Client: The target is a low molecular weight protein arginine phosphatase from Cyanobacteriota: MKILFVCDGNICRSPTAATFFCSILENGSIEVRSAGIYASEGQPMINKMQQTLAEYGFSVEHCSQKISSENLAWADLIFTMTRPQKFLLISMVPAIADKVYTIQEYIGHPAQDIPVPHGETLQAYRQCAEFIQRSCVLLYRELCQAGCDRNK

The starting minibinder is: NEEERIERFLRRLARRLVRLYRKHDPSDSQMLRLFAAYAKIWEAVEASGVFDDDVEREAEKRFEDALEEAEDDDDDDEDFEELLKKLFV

Structure prediction before any mutation:
């Protein structure tokens, strides 16, 4: 199974989701990538999120990428951080509508989003990361119930 | 219900953005500003806690203002990379 996490710039939320989700995989049956709707190519993760993930024990080497016909076709499931991102992506590429969800709607909270960090402090980034981590744990549980975690 | 009304509103704005992109081929800076306005409108709607006629009208006005600003911009001097960092985290 191939999963693409999507946010706007691919320098904060979606690579953090990819990092946490990869950390809980039990085998190699799930492949994970992240992309941004409006990303510059090759940018590192924003410094405060790198610092935050280091507190969890991660050293993340990330290069941002923009959504493309190739990575959208590669994905079996696409998870956006927010409803606005989902609706924009589906409007841009209607053919993929059936495989695009927000993380929150997939785990049973369709009226919730994963917002940007509320401010520029490290604590704002910690709060954002904690929310993403909990969401990734619940997302993995939903996917396991669907029988998606298999050996390649 | 209110969630369905919000979703229809966001879908409508998203379709308008895509149509503008396809019809006018705006500059990267113009499109970045429009998509940032789209994201900021949603943030403002969430902060209000309700989605009534007044909130929807104000959100629509903000979107129309962003369209006018983008169309009136003859020479956008802002660095695209810096603008991207300001608008998207």
């Amino acid at each position: 199974m191939k999963i693409l996490f999507v946010c706007d710039g691919n320098i904060c939320r979606s690579p953090t989701a990819a990092t946490f989700f990869c950390s809980i995989l039990e085998n190699g049956s799930i492949e994970v990538r992240s992309a941004g709707i409006y990303a510059s190519e090759g940018q590192p993760m924003i410094n405060k999120m790198q610092q935050t993930l280091a507190e969890y024990g991660f050293s993340v080497e990330h290069c941002s990428q923009k959504i493309s016909s190739e990575n959208l076709a590669w994905a079996d499931l696409i998870f956006t951080m927010t409803r606005p991102q989902k609706f924009l992506l589906i409007s841009m590429v209607p053919a993929i509508a059936d495989k695009v969800y927000t993380i929150q709607e997939y785990i049973g909270h369709p009226a919730q989003d994963i917002p940007v960090p509320h401010g520029e402090t490290l604590q704002a980034y910690r709060q954002c990361a904690e929310f993403i981590q909990r969401s990734c744990v619940l997302l993995y549980r939903e996917l396991c119930q669907a029988g998606c975690d298999r050996n390649k | 219900n209110e969630e369905e009304r919000i979703e229809r509103f966001l879908r409508r704005l998203a379709r308008r953005l895509v149509r503008l992109y396809r019809k006018h081929d705006p500059s990267d800076s113009q499109m970045l500003r429009l998509f940032a306005a789209y994201a900021k409108i949603w943030e403002a709607v969430e902060a209000s806690g309700v989605f009534d006629d007044d909130v929807e009208r104000e959100a629509e006005k903000r979107f129309e203002d962003a369209l006018e600003e983008a169309e009136d911009d003859d020479d956008d001097d802002e660095d695209f990379e810096e603008l991207l960092k300001k608008l998207f985290v």

Where do they meet?

Consultant: Binder helix 1 lies along target P84, F87, L88, S91 and M92. Helix 2 reaches target Y38, R83 and D113, and helix 4 meets the loops bearing target D8 and S40. Nothing here is measured in a lab: the structures and every effect come from prediction. Each variant is compared with the baseline, the best design so far.

Client: What do Y38A and F88Y do?

Consultant: The pair is computed to be unfavorable. Binder Y88 gains a hydrogen bond to target G9's backbone, but alanine gives up the ring that rests on target P84 and L88 and hydrogen-bonds to P84's backbone. That loss may outweigh the gain.

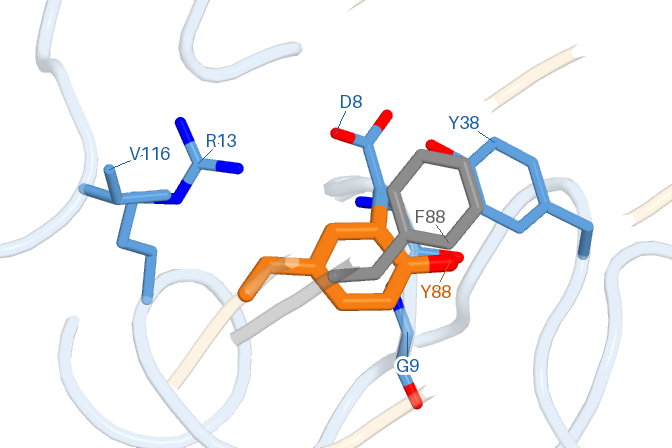
F88Y near target D8, G9 and V116, with the old side chain gray, the new one orange and target residues blue. Only one of the repeated predictions is pictured each time, with dashes for its possible hydrogen bonds; the text goes by what most predictions agree on, which may be fewer bonds.

Client: And E7D with R11L?

Consultant: This variant is computed to be favorable and becomes the baseline. The shorter acid keeps touching target F87 and adds a salt bridge to target R83. Leucine extends position 11's contact from target F87 to I90, plausibly suiting that hydrophobic patch. Either mutation could be responsible.

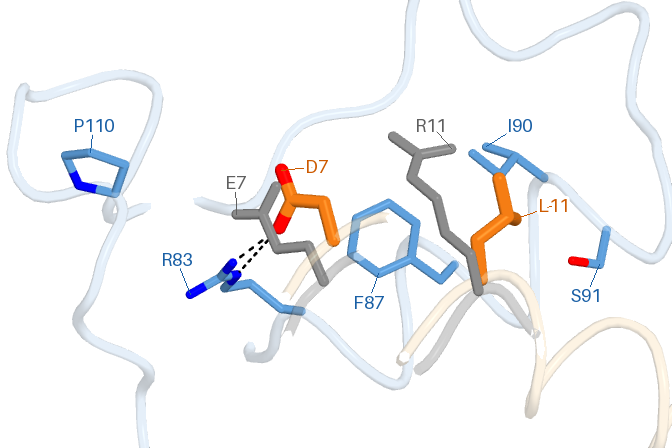
E7D and R11L beside target R83, F87 and I90.

Client: What about E3D, I6V and L32K?

Consultant: Together they are computed to be unfavorable. Shortening binder E3 costs its salt bridge to target R83, a possible cause. Position 6 hardly touches the target either way, and lysine keeps position 32's contact with target Y38.

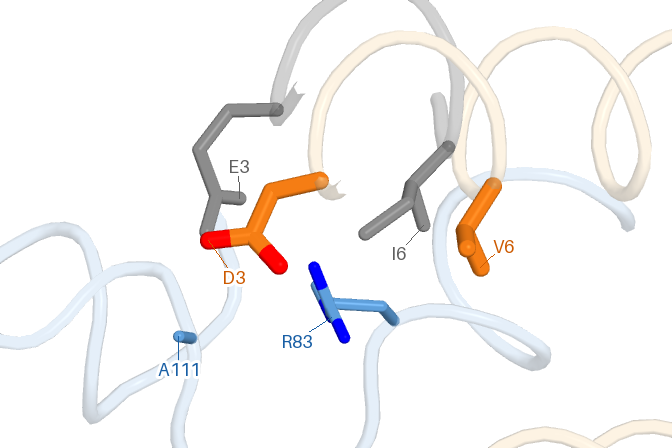
E3D and I6V near target R83 and A111.

Client: D7E with W42R?

Consultant: That is computed to be strongly unfavorable, with no reliable binding arrangement predicted. In the baseline, binder W42 lies against target R83 and P84 and hydrogen-bonds to D113. An arginine there might repel target R83, while D7E alters R83's salt-bridge partner.

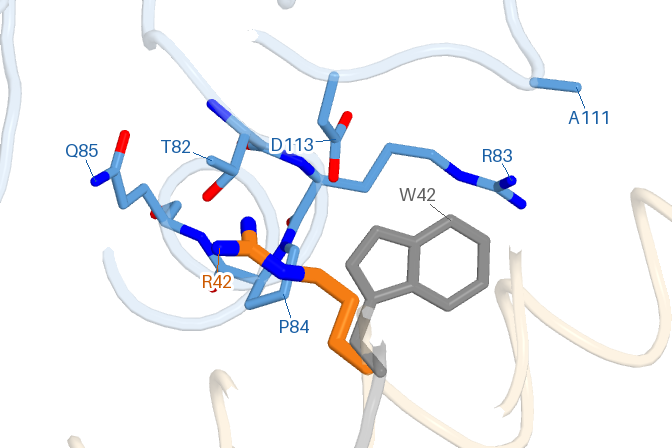
W42R overlaid on the baseline's pose, near target R83, P84 and D113.

Client: How do L11R, M31I and V89E fare?

Consultant: The set is computed to be unfavorable. Restoring arginine loses target I90, while position 31 still meets target Y38. Glutamate at 89 keeps target C12 but trades P117 and Y125 for I11, placing a charge in fairly nonpolar surroundings.

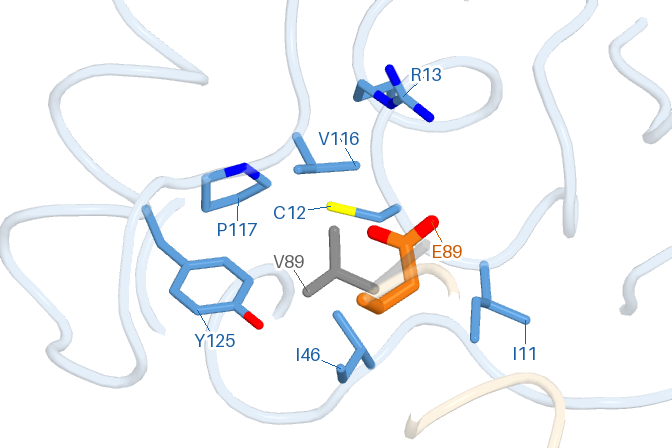
V89E among target I11, C12, P117 and Y125.

Client: Suppose we take S27H and V89H.

Consultant: The effect is computed to be unfavorable. Position 27 only grazes the target before and after. Histidine at 89 touches target C12, V116 and P117 but misses Y125, so it may fit less well than valine.

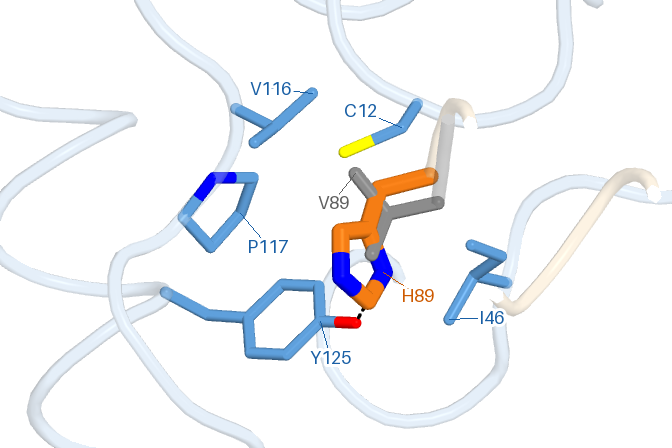
V89H among target C12, V116, P117 and Y125.

Client: L10W, R15K and E46I?

Consultant: These are computed to be unfavorable, though the contacts don't clearly say why. Tryptophan meets target F87 as leucine does, position 15 still skims target S91, and position 46 loses only faint contacts.

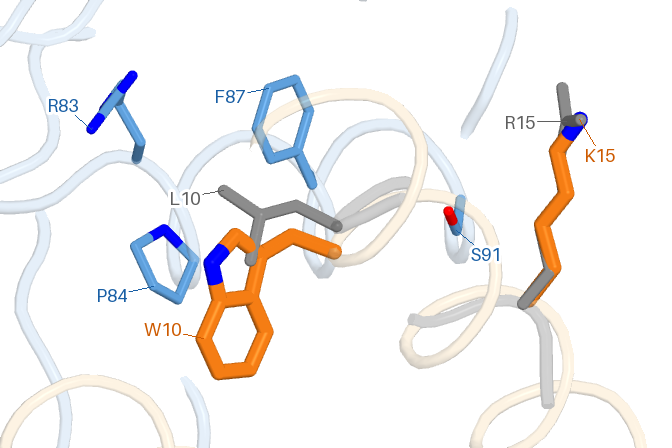
L10W and R15K near target P84, F87 and S91.

Client: What happens with A14E and L17R?

Consultant: The pair is computed to be severely unfavorable, and the prediction settles on no dependable complex. Binder A14 normally sits against target F87 and L88, and binder L17 against the same leucine. Long charged side chains probably crowd this greasy surface and are costly to bury.

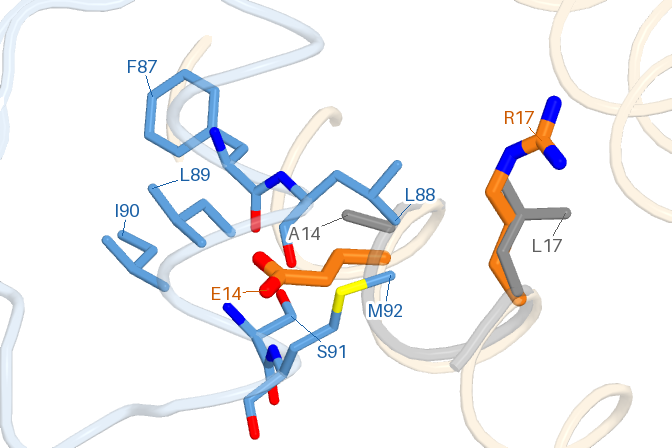
A14E and L17R overlaid on the baseline's pose, near target F87, L88 and M92.

Client: And D7E paired with R22L?

Consultant: It is computed to be highly unfavorable. Glutamate still touches target F87 but loses the salt bridge to R83, which binder E46 picks up. Leucine cannot replace arginine's hydrogen bond to target M92's backbone. Helix 1 thus loses polar anchors near both ends, a likely cause.

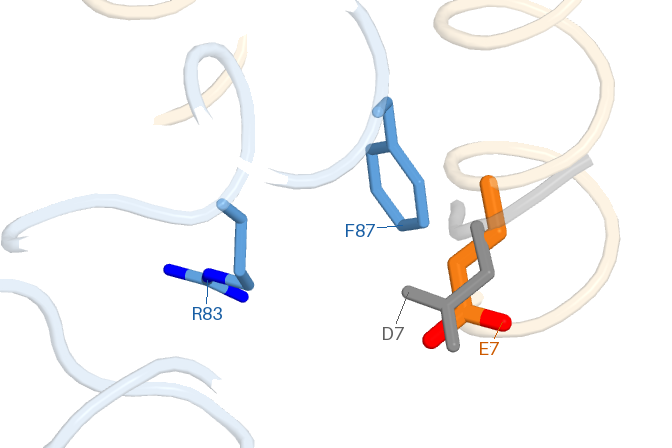
D7E beside target R83 and F87.

Client: V18N with V89M?

Consultant: This combination is computed to be unfavorable. Asparagine stays against target S91 and M92 and adds a hydrogen bond to S91's backbone, but binder R22 loses its bond to target M92. Methionine keeps target P117 while giving up C12 and Y125.

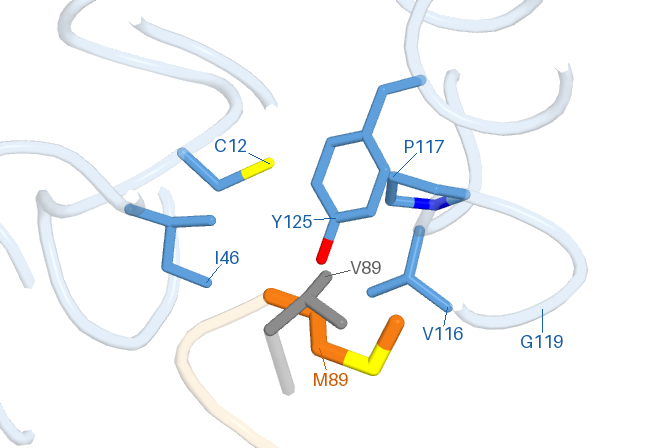
V89M near target C12, P117 and Y125.

Client: What comes of L10I and A39F?

Consultant: They are computed to be neutral, so the baseline stays. Isoleucine adds target P84 to its F87 contact, and phenylalanine reaches target D8, P84, Q85 and L88, where alanine merely brushes P84. Losses elsewhere, including binder L11's contact with target I90, may offset this.

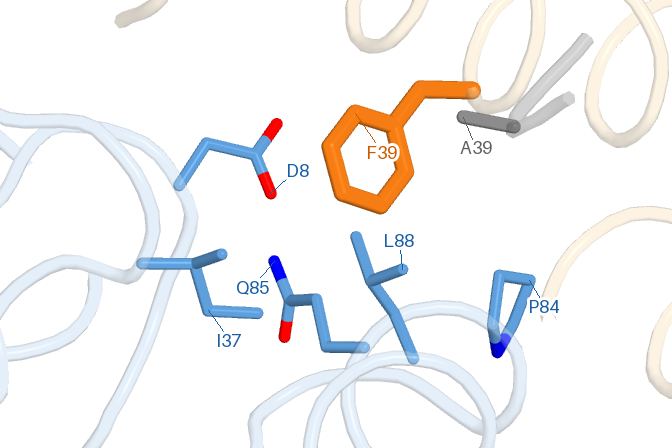
A39F among target D8, P84, Q85 and L88.

Client: Now D7E, R22L and Y38I?

Consultant: The trio is computed to be very unfavorable, leaving no trustworthy placement. It repeats an earlier damaging pair and removes the binder ring lying on target P84. Every variant carrying D7E fares far worse, though none isolates it.

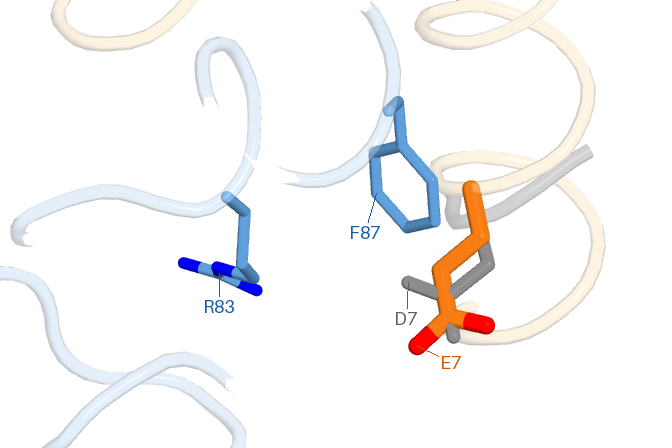
D7E near target R83 and F87.

Client: How about I6K, M31E and F35Y?

Consultant: This set is computed to be favorable, and all three enter the baseline. Binder K6 makes no lasting contact. Glutamate adds a hydrogen bond to position 31's contact with target Y38. Tyrosine keeps target Y38 and L88, leaves M92 and hydrogen-bonds to D8. The added polar pairings may help.

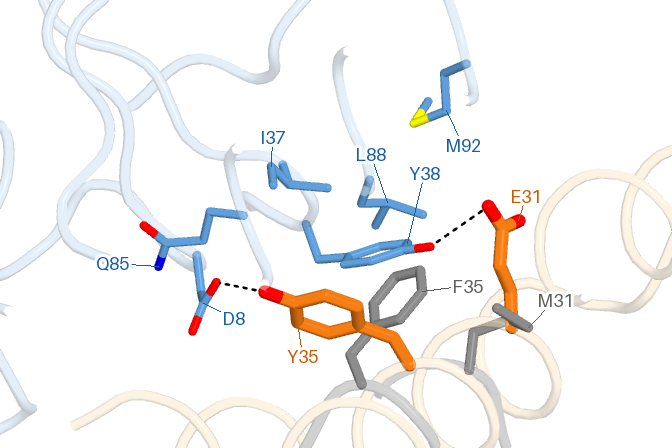
M31E and F35Y near target D8, Y38 and L88.

Client: Y21R with Y35V?

Consultant: The change is computed to be neutral and isn't kept. Arginine trades a hydrogen bond with target Y38 for a spot near target K66, a like charge. Valine keeps target Y38 and L88 but loses D8, which suggests that the bond to D8 is dispensable.

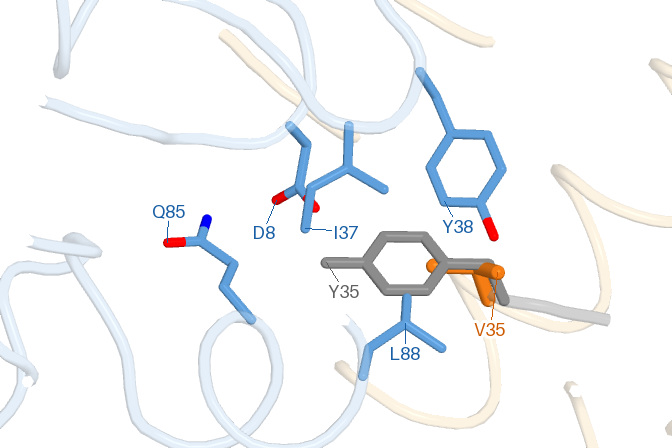
Y35V near target D8, Y38 and L88.

Client: What of W42Y, L84R and V89G?

Consultant: That variant is computed to be unfavorable, although binder Y42 keeps tryptophan's contacts and hydrogen-bonds to target R83 and D113. Arginine at 84 largely leaves target Y38, glycine drops position 89's faint contacts, and binder L10 and Y38 loosen their hold on target P84. Those losses may dominate.

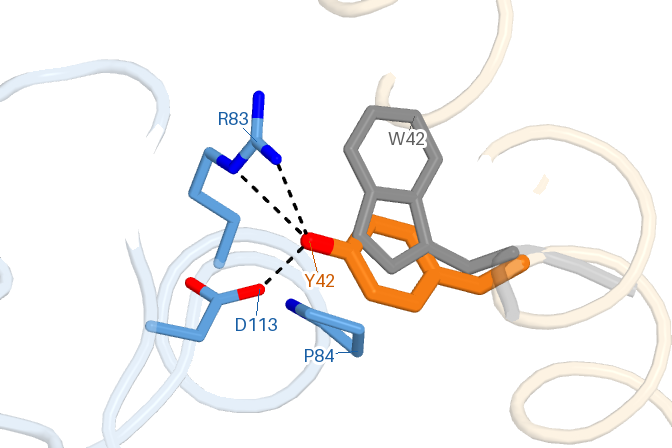
W42Y beside target R83, P84 and D113.

Client: And Y35T with E46Q?

Consultant: The pair is computed to be favorable and joins the baseline. Threonine gives up target D8 and L88 but hydrogen-bonds to target Y38. Where glutamate only grazes target R83, glutamine bonds to target A111's backbone, and removes a negative charge near target D113. Either mutation might supply the gain.

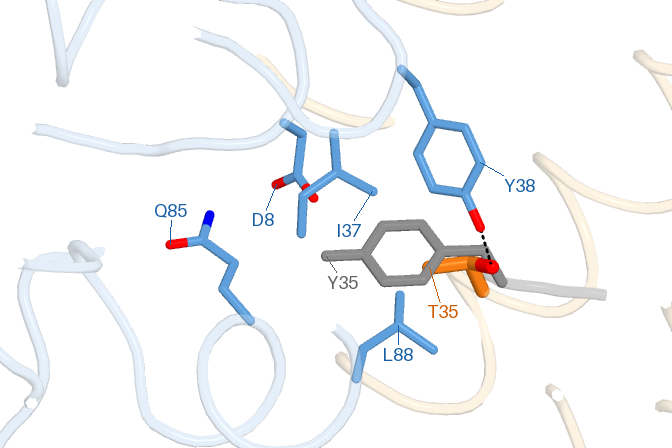
Y35T near target D8, Y38 and L88.

Client: Which design is best overall?

Consultant: That last variant, computed to be far more favorable than the start, with a confidently predicted interface. It carries I6K, E7D, R11L, M31E, F35T and E46Q: NEEERKDRFLLRLARRLVRLYRKHDPSDSQELRLTAAYAKIWEAVQASGVFDDDVEREAEKRFEDALEEAEDDDDDDEDFEELLKKLFV

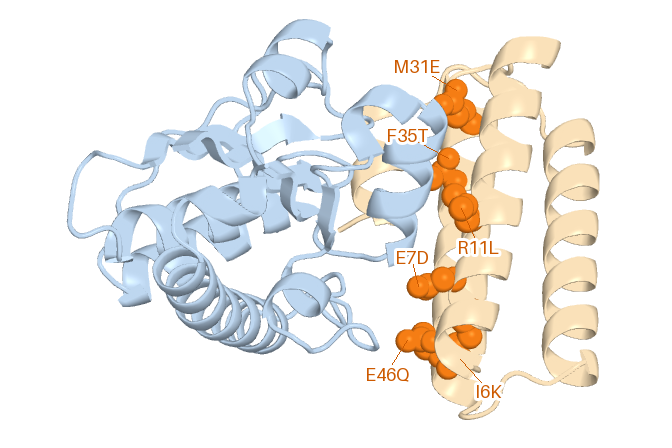
The final complex, with the target pale blue, the binder pale orange and side chains differing from the start as orange spheres.

Client: So what does this target want?

Consultant: Since mutations come in groups, individual preferences are inferences. Along helix 1, the predictions favor aspartate at 7 for target R83, nonpolar side chains at 10, 11, 14 and 18 along target P84 through M92, and arginine at 22 for target M92's backbone.

On helix 2, they favor hydrogen-bonding partners for target Y38 at 31 and 35, tyrosine at 38 and tryptophan at 42 over target P84, and glutamine at 46 for target A111. At the binder's tail, they favor valine at 89, against target I11, C12, I46 and Y125.

They argue against charging binder positions 14 and 17, putting arginine at 42, stripping the ring from 38, or lengthening D7 while removing R22. Extra hydrogen bonds are no guarantee, especially when existing contacts are lost in exchange.